Changing a minibinder against toxin RelE

The target is toxin RelE from Bacteroidales: MKLSFSKRFIKQAKTLDSVTKKLLHTVLEEAEEANRVEEIGNCMKMSGYKQVYRIRISDHRAIFILRTASSLFFQYIVSRGEAYGKKYRELLKGE

The starting binder: QTEEEAIAEAMASANSAADLLFVILFFEKLLKKNKKYISKKTIKLIRKLIKRFEERLSEDEQDQ

Modelled complex:
């Protein structure tokens, strides 16, 4: 599948520790090789959104929007405690 | 080999979005930890490389 990233996602990824960065790289390789979102491990659709998904990466969550059948647009990557808070619900408003 | 040719060669060797992002993260860490040991000219080139890779990956300002 085709991957793209928000500027926010890239900025937040820069703050990850080395272990989490390596795990993120492995997860993104898996997502690129997948033909369907259901093939991506540790990935679940988020309730209350049309096509928003989260991937678990250690204690972090990567959030993406599925555009069309084959395009993933990564929005943010934060700790699990932040991932579902008001700030990020506001960011995803209208999805 | 010019510095711009070296940057272009590094960009040409990256094959996937996952690899491009990882290269961005690597160079950012390099600058953060080692900036005082790196020439201003080289810092400028590394930042130019990072910017080009981020533009290649980013869609934040796209209207479609």
């Amino acid at each position: 599948m085709k991957l793209s990233f928000s500027k926010r996602f890239i900025k937040q990824a820069k703050t990850l520790d080395s272990v989490t960065k390596k795990l993120l790289h492995t997860v993104l390789e898996e997502a690129e090789e997948a033909n369907r979102v259901e093939e991506i491990g540790n990935c679940m659709k988020m309730s209350g959104y049309k096509q928003v998904y989260r991937i678990r990466i250690s204690d972090h969550r990567a959030i993406f929007i599925l555009r069309t059948a084959s395009s993933l647009f990564f929005q943010y990557i934060v700790s699990r405690g932040e991932a579902y808070g008001k700030k990020y619900r506001e960011l995803l408003k209208g999805e | 080999q010019t510095e711009e040719e070296a940057i272009a060669e590094a960009m040409a060797s990256a094959n996937s979005a996952a690899d491009l992002l990882f290269v961005i993260l690597f160079f950012e860490k390099l600058l953060k930890k080692n900036k005082k040991y790196i020439s201003k000219k080289t810092i400028k080139l590394i930042r130019k490389l990072i910017k080009r890779f981020e533009e290649r990956l980013s869609e934040d300002e796209q209207d479609q």

All structures and binding effects described here were computed, not observed in experiments.

The first design combined A17L, F22L and D60E, and the modelled interface deteriorated sharply. In the starting binder, Ala17 lay against the target's Leu3, Phe22 against its His25, and Asp60 only grazed its Phe73. The variant could not be placed reliably on the target, so no single change could be blamed.

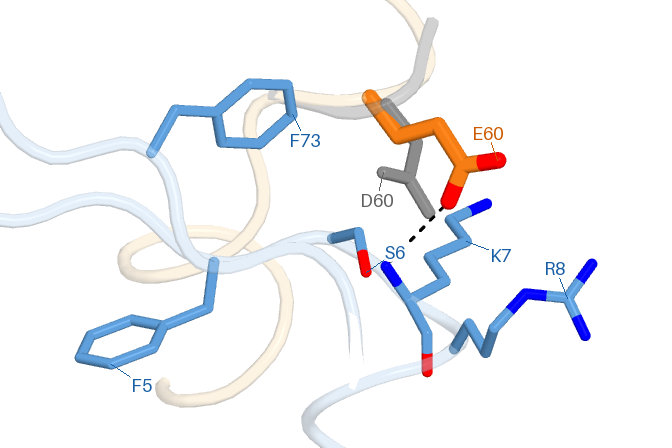
D60E near the target's Phe5, Lys7 and Phe73, with the old side chain gray, the new one orange and target residues blue. Here and below, any dashes link polar atoms that lie close in one sampled model; only those that persist from model to model count as bonds in the text.

Next came L25I, E54F and D60W, with a strongly negative predicted effect. Leu25, in the binder's second helix, had nestled among the target's Ala13, Lys14 and Lys21. Glu54, in the third helix, had formed a salt bridge to that same Lys14, which phenylalanine cannot do. Again, no dependable binding position emerged.

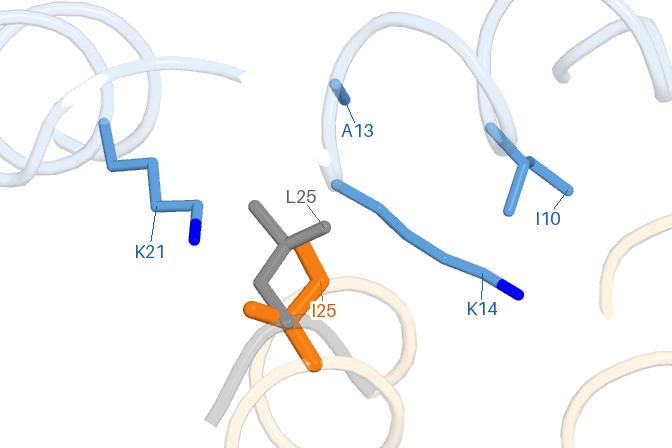
L25I among the target's Ile10, Ala13, Lys14 and Lys21.

With L21E and L25I, the modelled interface deteriorated badly, and the binder's placement was uncertain. Its Leu21 had covered the target's Phe5 and Ile10. Putting a charge against those greasy side chains was probably costly, though the isoleucine may have contributed.

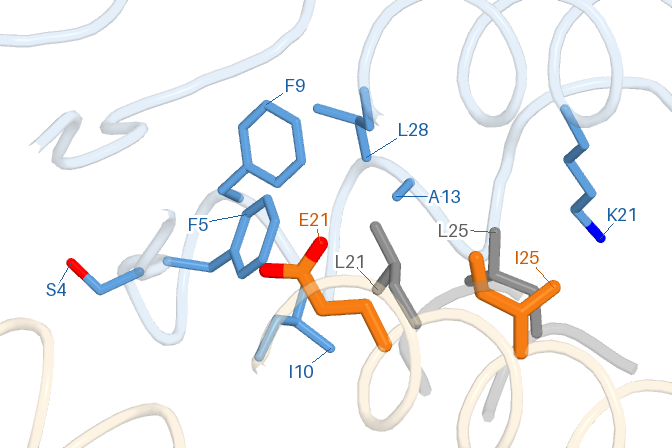
L21E and L25I, overlaid on the earlier design's pose, near the target's Phe5, Ile10 and Ala13.

Pairing A18Q with L25W had a large negative predicted effect. The binder's Ala18 had sat against the target's Leu28 and Glu29, its backbone hydrogen-bonded to Glu32. Both replacements were bulkier and may not have fitted, but there was no trustworthy complex to inspect.

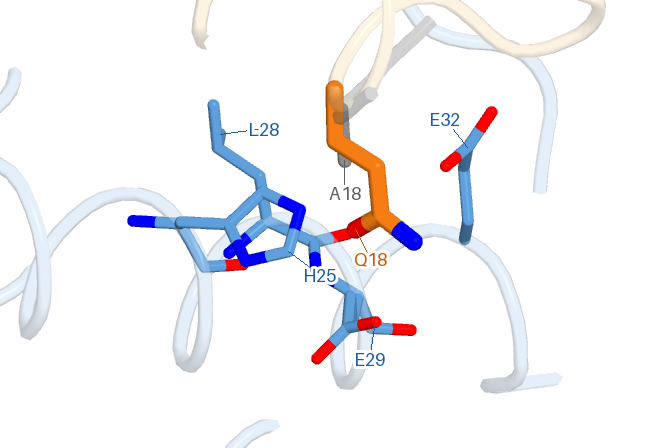
A18Q, overlaid on the earlier design's pose, beside the target's Leu28, Glu29 and Glu32.

A17M and I24V together improved the modelled interface, and this design replaced the start as the incumbent. Like alanine, Met17 touched the target's Leu3 and kept a backbone hydrogen bond to its Glu32. Val24 gave up isoleucine's faint contact with the target's Ile10 and Lys14, and the binder's Leu21 also lost Ile10. Flexible methionine may have suited the nonpolar surface, but the contacts did not explain the gain.

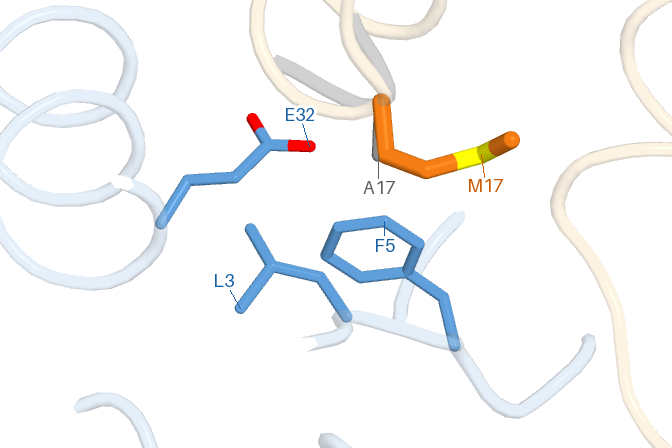
A17M beside the target's Leu3, Phe5 and Glu32.

The predicted effect of M17A, L25N and E61V was strongly negative, with no credible binding position. This design reversed the methionine change, altered the glutamate resting on the target's Ser6, and put a polar amide where leucine had met the target's Ala13. Asparagine is also poor at supporting helices, another possible cost.

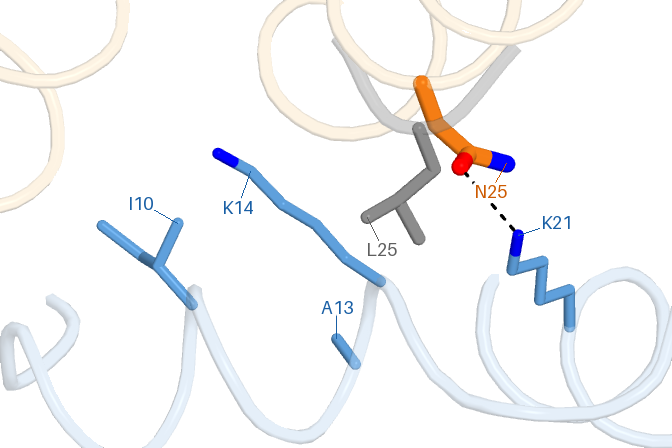
L25N facing the target's Ala13, Lys14 and Lys21.

Under M17K, L25I and E28L, the modelled interface deteriorated greatly. Lys17 added a hydrogen bond to the backbone of the target's Leu3, and Ile25 kept leucine's neighbours while adding a backbone hydrogen bond with the target's Lys21. The binder's Leu28 still touched the target's Lys14 but lacked glutamate's salt bridge. That loss or isoleucine's branched shape may have outweighed the new bonds.

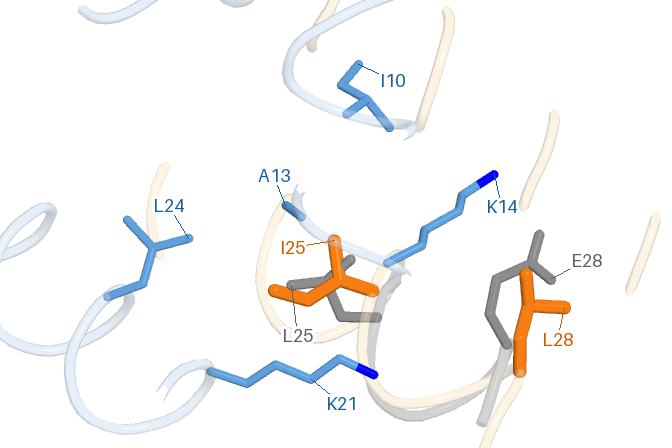
L25I and E28L near the target's Ala13, Lys14 and Lys21.

L21R, E54A and E59R followed, and the predicted effect was heavily negative. The binder's Glu59 had paired with the target's Arg67 and hydrogen-bonded to its Ser4 and Phe5 backbone. Arginine there could repel Arg67, while the other changes put a charge by the target's Phe5 and removed a partner for its Lys14. The complex was too uncertain to separate these possibilities.

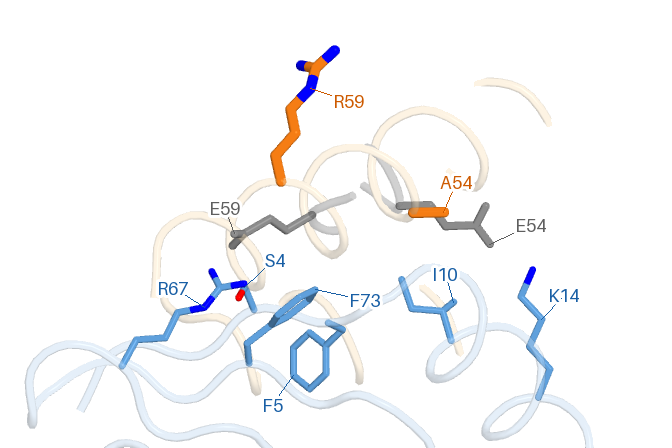
E59R and E54A, overlaid on the earlier design's pose, near the target's Lys14, Arg67 and Phe73.

The modelled interface deteriorated severely with L25E, E28K and E54Q, leaving no convincing placement. The binder's Glu28 and Glu54 had both formed salt bridges with the target's Lys14. One became positive and the other neutral, and an acid at position 25, replacing a hydrophobic contact, did not appear to compensate.

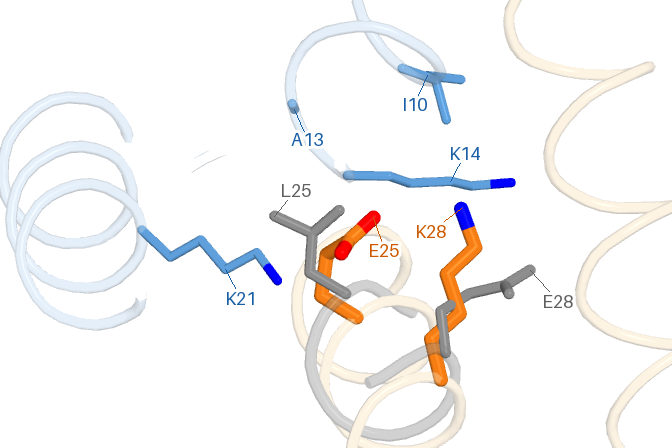
L25E and E28K, overlaid on the earlier design's pose, near the target's Ala13, Lys14 and Lys21.

For M17Y, F22E and D60F, the predicted effect was negative. Tyr17 and Phe60 both reached the target's Lys2, with Phe60 also meeting its Ser4, and the binder's Ser58 bonded to the target's Phe5 backbone. However, the binder's Glu22 touched the target's His25 without reaching Lys22 as phenylalanine had, and Glu59 lost its hydrogen bonds and salt bridge. The added aromatic contacts apparently did not offset the disturbance.

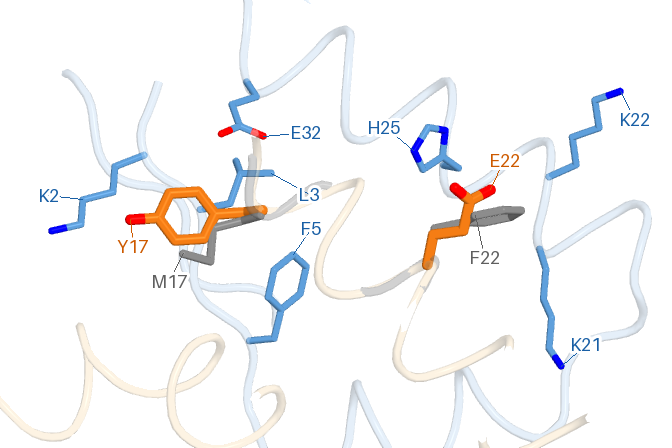
M17Y and F22E near the target's Lys2, Leu3, Lys22 and His25.

Combining F22Y, K29E and E59A improved the modelled interface, giving a new incumbent. Tyr22 kept the ring against the target's Lys22 and His25 and extended to its Lys21. The binder's Glu29 retained a hydrogen bond to the target's Ser18 and gained a salt bridge with Lys21, so both changes plausibly suited this lysine-rich patch. Ala59 had none of glutamate's steady contacts, but the binder's Asp60 picked up a backbone hydrogen bond with the target's Arg67, and Glu61 engaged its Lys7.

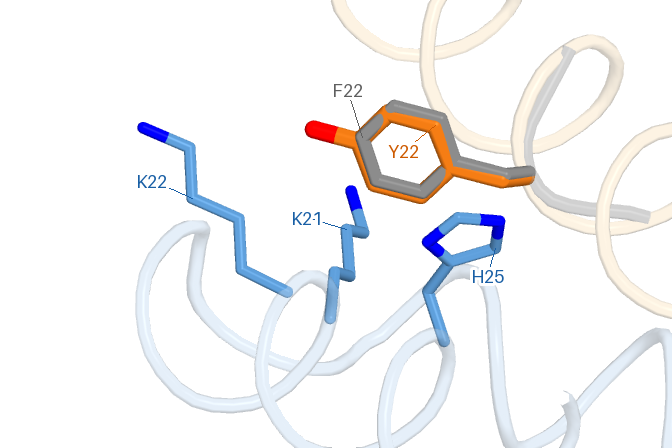
F22Y beside the target's Lys21, Lys22 and His25.

S16K with L57W had a strongly negative predicted effect. Lys16, in a binder loop, leaned on the target's Glu32, which serine had only brushed. Trp57 still covered the target's Phe5 and Ile10 but lost leucine's backbone hydrogen bond with Phe5. The binder's Met17 reached Phe5, while Glu54 slipped off Ile10. The large ring may have pushed the chains out of alignment.

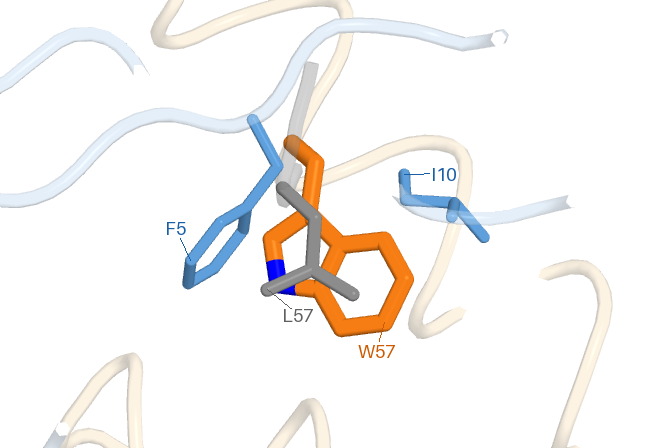
L57W against the target's Phe5 and Ile10.

When S16A and E28R were introduced, the modelled interface deteriorated. Ala16 hardly reached the target's Glu32, much like serine. Arg28 stayed against the target's Lys14 but turned a salt bridge into a meeting of positive charges, making repulsion the likelier explanation.

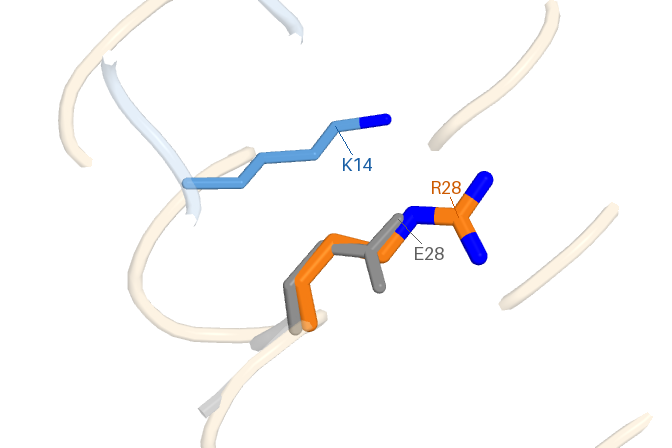
E28R next to the target's Lys14.

A18V, L25V and E29L produced a large negative predicted effect. Val18 pressed on the target's Glu32, and the backbone hydrogen bonds to it from binder positions 17 and 18 disappeared. Val25 no longer reached the target's Lys14, and Leu29 could neither hydrogen-bond to its Ser18 nor pair with its Lys21. The binder's Asp19 also lost its bond to the target's His25. New contacts from binder residues Phe26 and Gln64 did not seem to repair this loosening along the second helix.

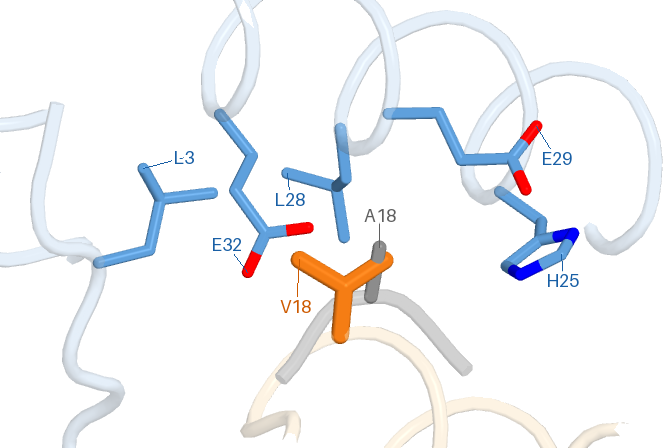
A18V among the target's His25, Leu28, Glu29 and Glu32.

The modelled interface deteriorated with M17P and E54A. Pro17 touched the target's Leu3 and Phe5 but, having no backbone NH, lost the bond to its Glu32. Ala54 let go of the target's Ile10 and Lys14. Although the binder's Leu21 regained Ile10, Leu57 and Asp60 lost their backbone hydrogen bonds, suggesting that the disruption had spread.

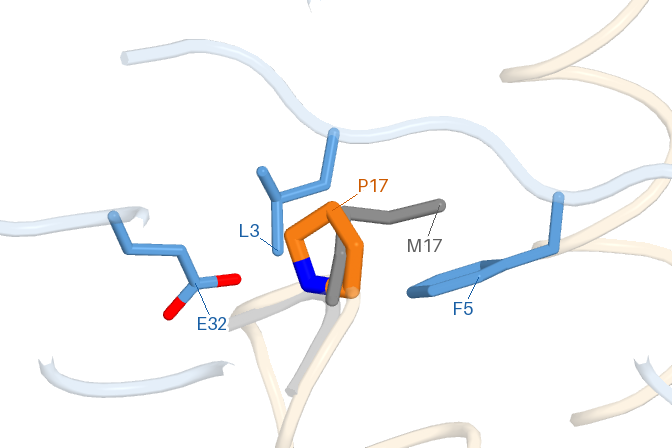
M17P by the target's Leu3, Phe5 and Glu32.

A18R, E28G and E61M gave a strongly negative predicted effect and no reliable complex. Arginine may have been too big for alanine's niche, despite the target's nearby acids. Glycine removed a salt bridge and could have weakened the helix, while methionine replaced a glutamate that had touched the target's Ser6 and Phe73 and bonded to its Lys7 backbone.

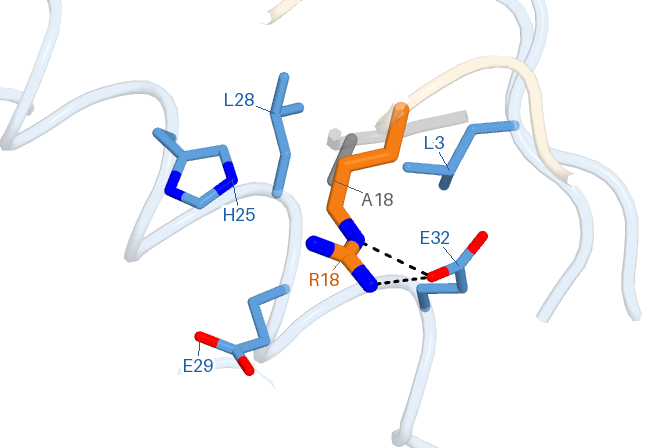
A18R facing the target's Leu28, Glu29 and Glu32.

With L20K, E28S and S58T, the modelled interface improved, and this design became the incumbent. Binder position 20 made no lasting target contact before or after. Ser28 still touched the target's Lys14 without a salt bridge, showing that this bridge was dispensable here, where the binder's Glu54 kept its own. Thr58 settled against the target's Lys7, which serine had only skimmed, while Glu61 stopped packing there. Threonine's extra methyl may have helped, but no change was tested alone.

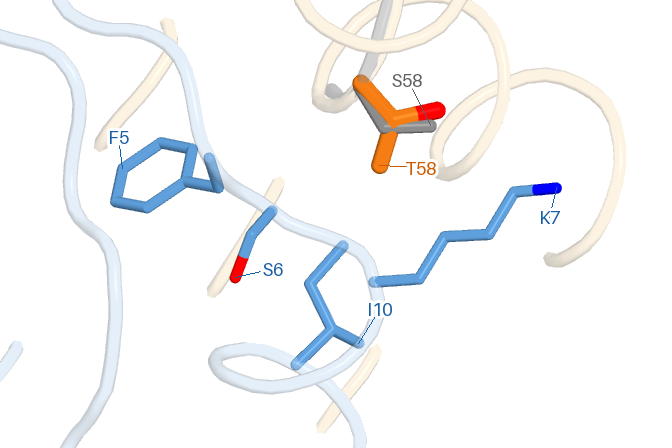
S58T near the target's Phe5, Lys7 and Ile10.

That design was the best overall, with a confidently modelled interface far better than the starting one. It carried A17M, L20K, F22Y, I24V, E28S, K29E, S58T and E59A.

Its sequence: QTEEEAIAEAMASANSMADKLYVVLFFSELLKKNKKYISKKTIKLIRKLIKRFEERLTADEQDQ

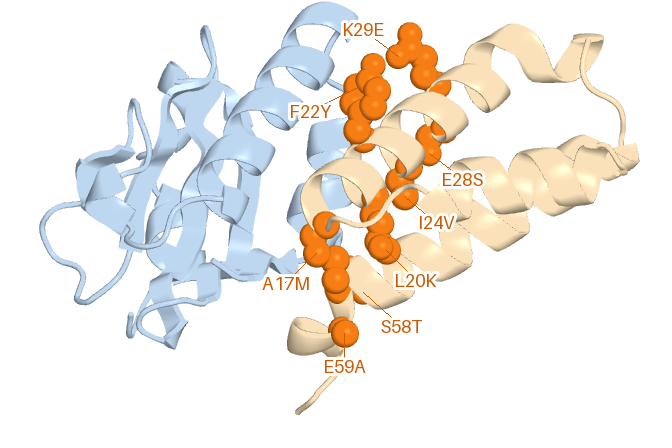
The final complex, with the target pale blue, the binder pale orange and side chains that differ from the start as orange spheres.

The predictions favor leucines at binder positions 21, 25 and 57, covering the target's Phe5, Ile10, Ala13 and the stems of Lys14 and Lys21. Every design that replaced one fared much worse, even with isoleucine at 25, though other changes always came along. They also favor a small Ala18 beside Met17, with both backbones free to bond to the target's Glu32.

Around that core, the modelled target prefers an aromatic ring at binder position 22, against its Lys21, Lys22 and His25, and acids at 29, 54 and 60, paired with its Lys21, Lys14 and Arg67 respectively. The binder's Asp19 bonds to the target's His25, while Thr58 and Glu61 engage its Lys7. Position 28 can be a small, neutral serine, and 59 an alanine. The predictions argue against charges in the leucine core, extra bulk at 18 or 57, proline at 17, and a positive side chain at 28 facing the target's Lys14.